User: The target is a PABC domain-containing protein from Euteleostomi: MIRGPEQHLGAQLQAPMHLAGVHVQGQDPLSASMLAAAPPQEQKQMPGERLFPLIQNMQPTLAGKITGMLLELDNSELLHMLESPESLHSKVDEAVAVLQDQCAQEAVAYMH

The starting binder is a nanobody, numbered sequentially along its chain: EVQLVESGGGLVQAGGSLRLSCVASGIITDELPLAWYRQPPGNERDWVATIWREFTFYADSVKGRFTVSRDNAKNTLYLQMNSLEPEDTATYYCWDEDRDIWGQGTLVTVSS

Backbone model:
Amino acid sequence: MIRGPEQHLGAQLQAPMHLAGVHVQGQDPLSASMLAAAPPQEQKQMPGERLFPLIQNMQPTLAGKITGMLLELDNSELLHMLESPESLHSKVDEAVAVLQDQCAQEAVAYMH
Amino acid sequence: EVQLVESGGGLVQAGGSLRLSCVASGIITDELPLAWYRQPPGNERDWVATIWREFTFYADSVKGRFTVSRDNAKNTLYLQMNSLEPEDTATYYCWDEDRDIWGQGTLVTVSS
Repeated sequence: MIRGPEQHLGAQLQAPMHLAGVHVQGQDPLSASMLAAAPPQEQKQMPGERLFPLIQNMQPTLAGKITGMLLELDNSELLHMLESPESLHSKVDEAVAVLQDQCAQEAVAYMH
Repeated sequence: EVQLVESGGGLVQAGGSLRLSCVASGIITDELPLAWYRQPPGNERDWVATIWREFTFYADSVKGRFTVSRDNAKNTLYLQMNSLEPEDTATYYCWDEDRDIWGQGTLVTVSS
């Protein structure tokens, strides 16, 4: 992957998020080479740190659960979601549907 | 009914440290996403940190200074706050994502 957009980070880290998206929160863009070089424990933490604020913007009350579910995806999918708002939105919607189905199943089990 | 009770707030000089605790009356596990939020005086409640399984996520304004952790045997969530700044002055709340339950808060005041 060619190093694409400007390395110039937008708004300052401590300022409110007055720019679009969490990708301007002052963290370096995450690359496949950075993940491959990281220890296994970091290979989920690094994308998670970048995904969580984005997911929180979409689903404030489910962000922890959704982030955990999406971190089960492979690294190429994680990187794609960080660069494609449409892909992330689609995956978040899928996760919400799964959580809603699990909640309905748990309610039925409780009633037994 | 599960209740969350925060403690450990107080007055501290800039550059100082505090450790907040949040004790749950119910069982917490690694599968339960837990979070800290804060509400500065006259402002909206802002996300601070979240813990889920081995993952921890932080707002940019506190990353590197604050550490979230938990002790499931004690049903307690912690927030270690170092290098405190006056901008960290707020009422700090813990939040149980699955149950959508908030504590009543603990006030932290950081003086110049």

Nothing here is measured; every structure and every effect on binding is a model's prediction.

The first step is F57L with D98A. In CDR2, F57 packs against target G48, E49, F52 and T67; in CDR3, D98 forms a salt bridge with target K65. How would this variant fare against the start?

Expert: Likely far worse, and it has no reliable pose. Losing an aromatic ring and a charge pair together may be too much. The start remains the incumbent, the best design so far.

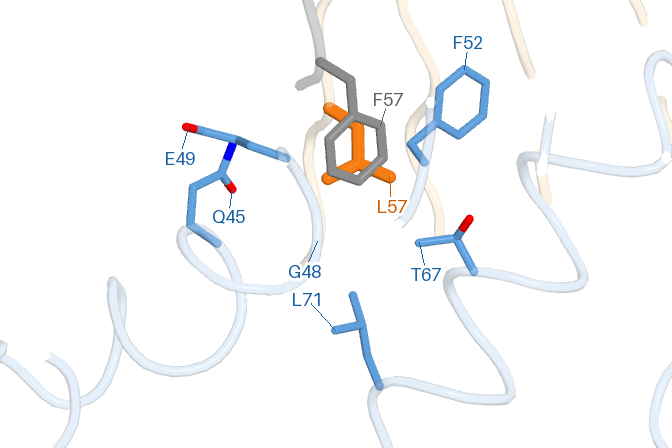
F57L beside target G48, E49, F52 and T67, with the old side chain gray, the new orange and the target blue. These views use one predicted model apiece and draw its polar contacts as dashes; some don't hold up in repeat predictions, and the text doesn't count them.

User: Next come E31D and T50G. The backbone of E31, in CDR1, hydrogen-bonds to target K65, and T50, in CDR2, touches target F52. Does predicted binding drop?

Expert: Yes, steeply, and the binder cannot be placed with confidence. Glycine may leave a gap beside target F52, though either mutation could be responsible.

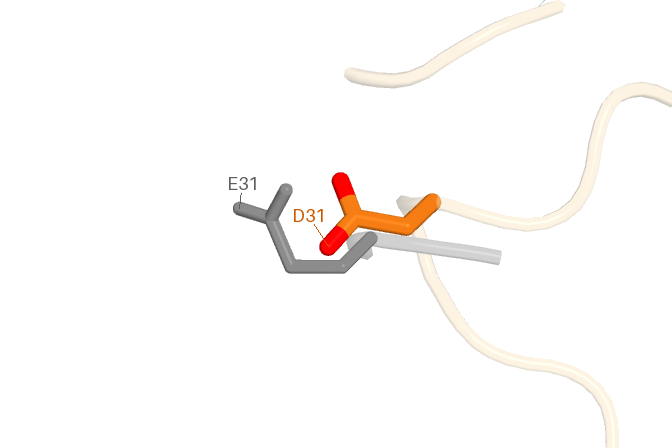
E31D, with no target residue near enough to draw.

User: Is E31D an improvement when paired with P33Y? P33, in CDR1, rests on target G64 and K65.

Expert: No, a predicted regression. Y33 keeps proline's partners, but D31 makes no lasting contact. The lost backbone bond may contribute.

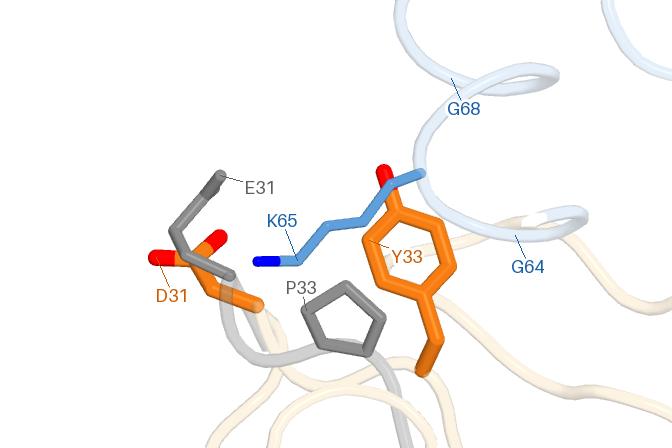
P33Y and E31D with target G64, K65 and G68.

User: What follows from P33Q with F57M, replacing the rings on target G64 and K65 and around target F52?

Expert: Greatly reduced binding is predicted, with no dependable pose. Flexible chains may fit these helical surfaces less well than rigid rings.

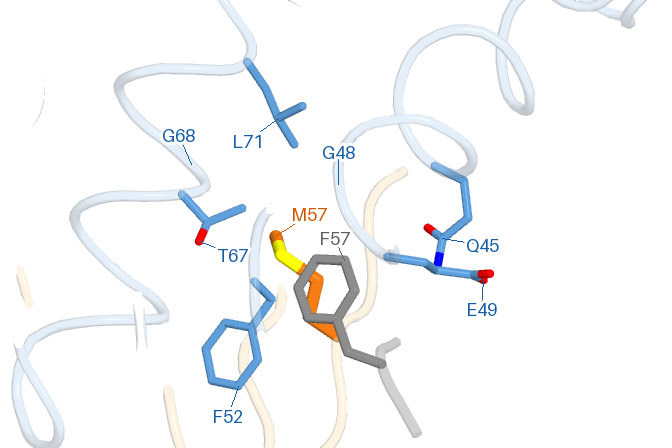
F57M near target G48, E49, F52 and T67.

User: Does F57L with E97Q reduce affinity? Besides F57's packing, this changes a CDR3 glutamate that touches target T61, L62 and G64 and hydrogen-bonds to the backbone of G64 and K65.

Expert: Yes, predicted affinity falls sharply, and the pose is uncertain. A carboxylate suits backbone NH groups, so neutral glutamine may grip less well, but F57L clouds the comparison.

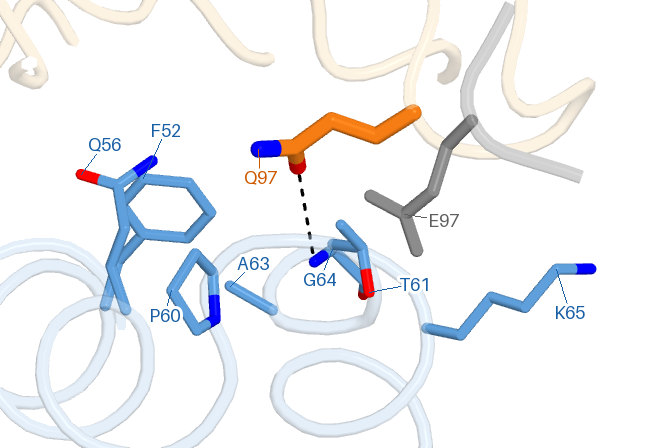
E97Q near target T61, A63, G64 and K65.

User: W52, in CDR2, lies on target G68. How would W52S fare with E97L, at that backbone-binding glutamate?

Expert: Likely far worse than the incumbent; no convincing pose emerges. Leucine's side chain cannot hydrogen-bond, and serine offers little packing surface, so both may cost something.

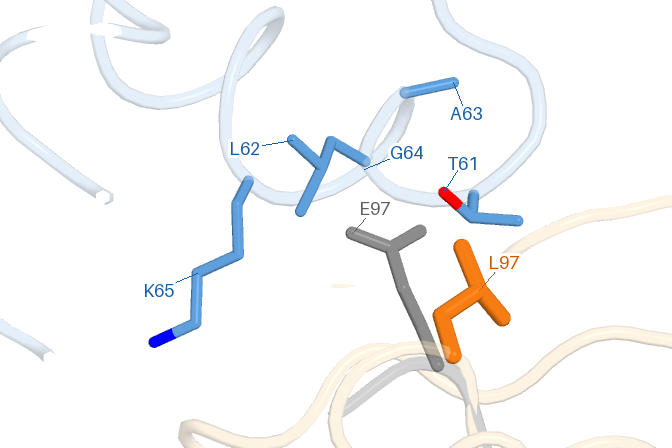
E97L laid onto the earlier design's pose, near target T61, G64 and K65.

User: T50 and F57 both touch target F52. Does binding drop with T50F and F57T?

Expert: Yes, heavily in the prediction, leaving no trustworthy pose. The ring and the threonine apparently cannot trade places: position 50 may lack room, while 57 loses its broad face.

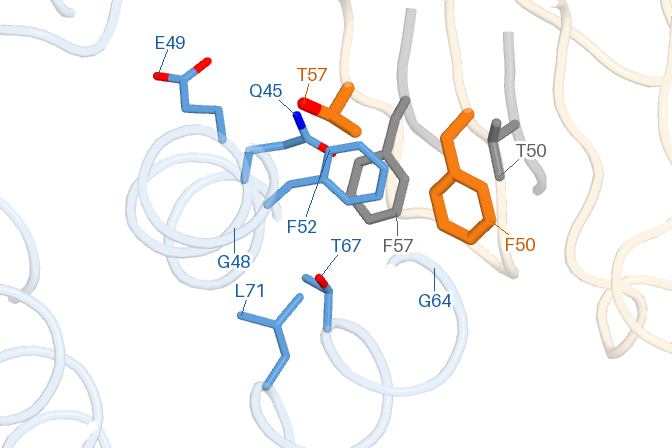
F57T and T50F around target G48, F52 and T67.

User: F55, in CDR2, packs against target K44 and L71. Is F55V an improvement, together with E97Y at the contact with target T61 through K65?

Expert: No, a large predicted regression, without a settled pose. Tyrosine probably cannot reproduce the glutamate's backbone bonds, and valine has less reach than phenylalanine.

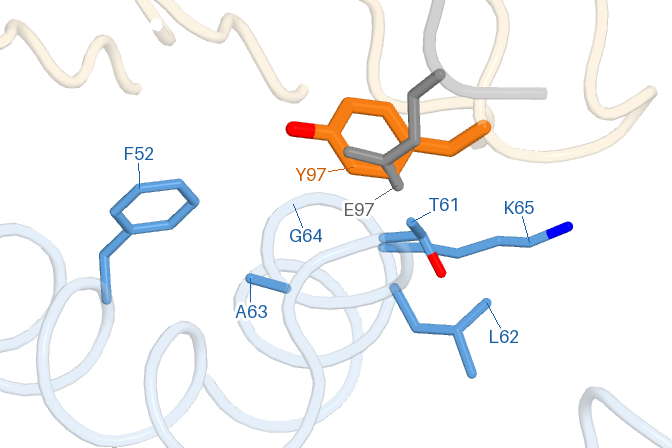
E97Y near target T61, L62, G64 and K65.

User: P33 and D98 both contact target K65. What do P33S and D98P do?

Expert: Much weaker binding is expected, and placement is unreliable. Proline removes the charge facing that lysine and may distort CDR3; serine's share is unclear.

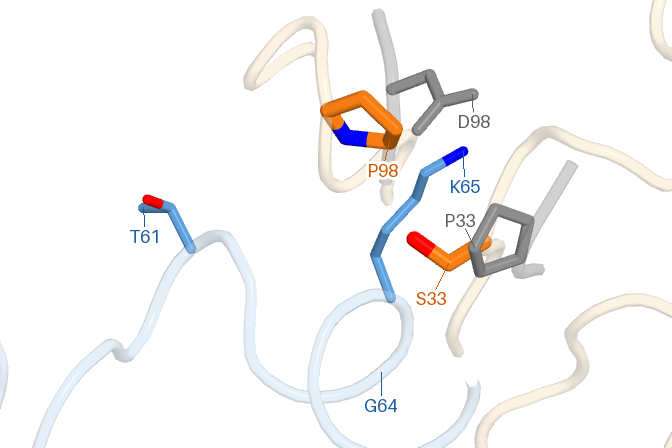
P33S and D98P with target T61, G64 and K65.

User: Does P33W with F57N reduce affinity? These again replace the rings on target G64 and K65 and around target F52.

Expert: Yes, predicted affinity decreases, and the pose shifts. W33 packs against target F52, G64 and T67 and hydrogen-bonds to the G64 backbone. N57 bonds to the backbone of target E49, while binder F55 leaves target K44 for E49 and F52. Losing the packing at 57 may outweigh the new contacts.

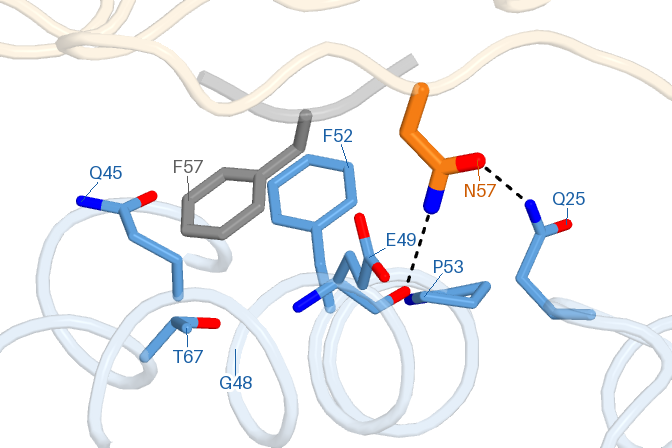
F57N near target G48, E49, F52 and T67.

User: The backbone of T56, in CDR2, hydrogen-bonds to target Q45. How would T56V fare with D98E, at the salt bridge to target K65?

Expert: Likely worse. V56 keeps the bond, but E98 only grazes the lysine. Binder E97 gains a bond to target A63's backbone and loses its packing on G64. The longer acid may fit this loop poorly.

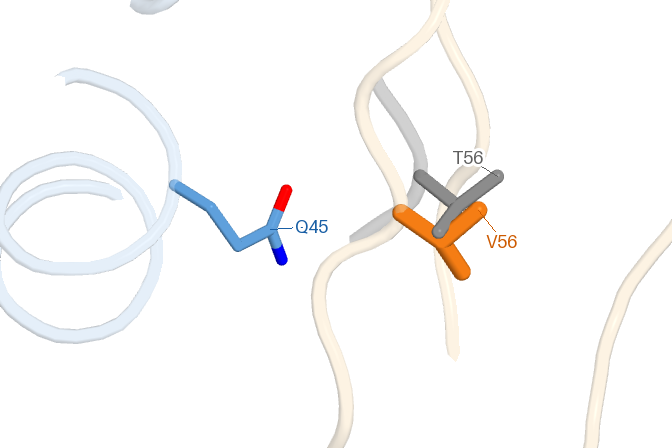
T56V beside target Q45.

User: R53, in CDR2, forms a salt bridge with target E72. Does binding drop with R53M plus T56G, at the bond to target Q45?

Expert: No, it is predicted to climb, and this variant becomes the incumbent. M53 has no stable contact, and G56 keeps the backbone bond. The salt bridge appears dispensable, but the contacts do not explain the gain.

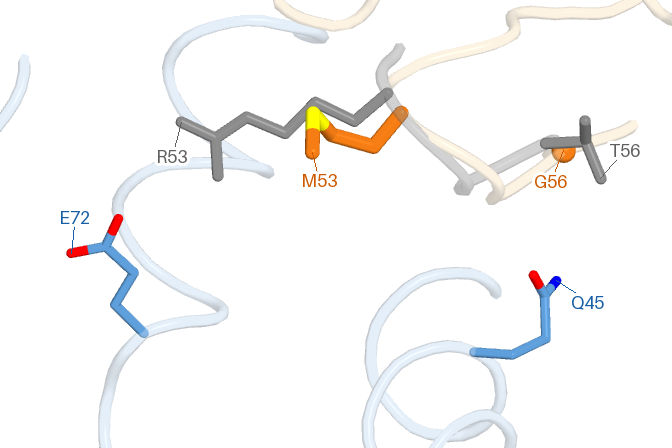
T56G and R53M with target Q45 and E72.

User: W52 now touches target G68 and L71, and F57 still covers target G48, E49, F52 and T67. Are W52N and F57Y an improvement?

Expert: No, predicted binding is about the same, so the incumbent stays. Y57 keeps those partners, and N52 hydrogen-bonds to target G64's backbone. Retaining an aromatic ring at 57 probably helps, and the new bond may offset the lost tryptophan.

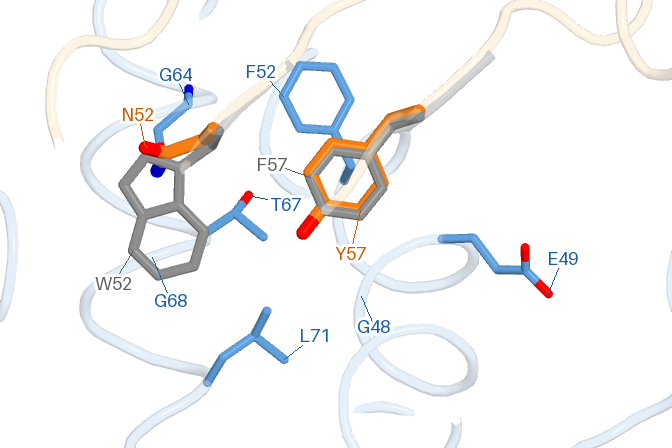
F57Y and W52N near target F52, G64, T67 and G68.

User: What about F57Y on that same patch, with D98E at the bridge to target K65?

Expert: Greatly reduced binding is predicted. Y57 loses target T67, though E98 keeps the salt bridge. Both variants with D98E fare worse, which casts suspicion on it, but these small contact changes hardly explain so large a fall.

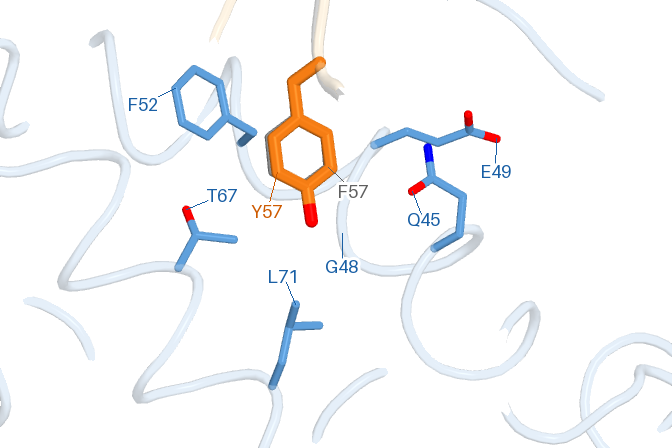
F57Y near target G48, F52 and T67, with the old binder laid onto the new pose.

User: Do W52F and G56L reduce affinity? W52 lies on target G68 and L71, and G56 bonds to target Q45.

Expert: No, predicted affinity increases, making this the incumbent. Binder F52 packs on target G64 and G68, and L56 keeps the backbone bond. Binder E31 regains its bond to target K65, and binder F55 its contact with target L71. The smaller ring may sit better over the glycines, though neither mutation is isolated.

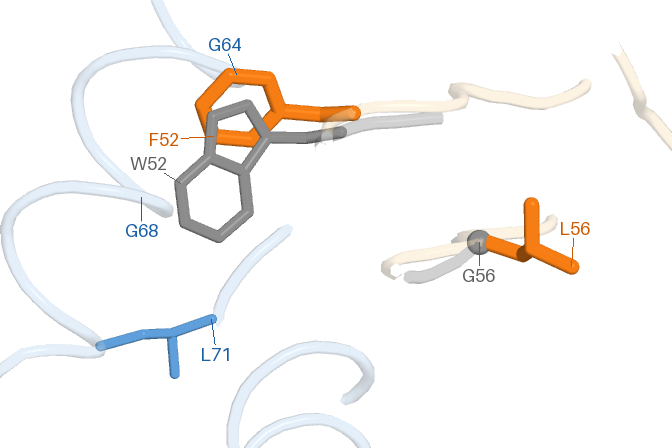
W52F and G56L with target G64, G68 and L71.

User: P33 rests on target G64 and K65, and F55 now touches target K44, Q45 and L71. How would P33W with F55L fare?

Expert: Likely better, and it becomes the incumbent. W33 packs against target F52, G64 and T67 and hydrogen-bonds to the G64 backbone. L55 keeps target K44 and Q45 but not L71, while binder E31 and binder F52 lose their contacts. Glycine leaves room for an indole against the helix, which may pay off now that F57 stays in place.

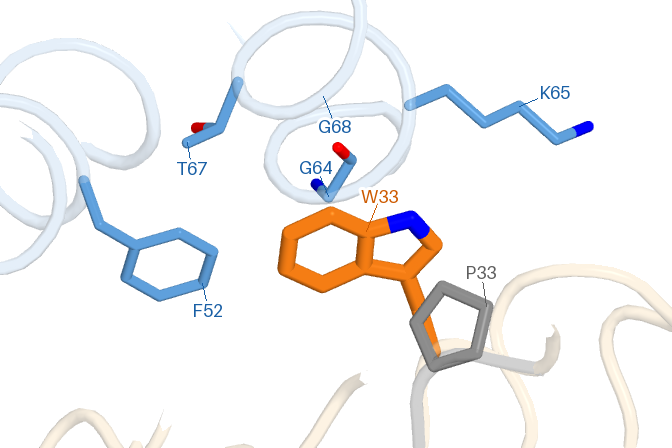
P33W near target F52, G64 and T67, with the old binder laid onto the new pose.

User: Which design is best overall?

Expert: The one carrying P33W, W52F, R53M, F55L and T56L. It is predicted to bind far better than the start, with a confidently modelled interface: EVQLVESGGGLVQAGGSLRLSCVASGIITDELWLAWYRQPPGNERDWVATIFMELLFYADSVKGRFTVSRDNAKNTLYLQMNSLEPEDTATYYCWDEDRDIWGQGTLVTVSS

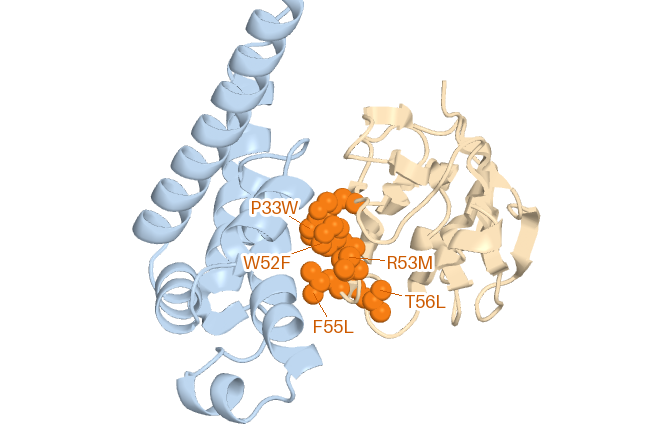
The final complex, target pale blue and binder pale orange, with side chains that differ from the start as orange spheres.

User: What does this target want from a binder?

Expert: The predictions favor aromatic packing around target F52, supplied by binder W33, F57 and framework W47, with the compact T50 alongside. They favor glutamate at 97 to bond to the backbone of target G64 and K65, W95 against target T61, and framework Y37 bonding to target Q56. Binder 55 accepts leucine against target K44 and Q45. Position 56 bonds to target Q45 through its backbone and takes side chains as different as glycine and leucine. The bridge to target E72 seems unnecessary.

They disfavor non-aromatic residues at 57 and replacements of T50, E97 or D98, although D98's bridge is not among the final contacts. All mutations come in pairs, so each single-position preference remains an inference.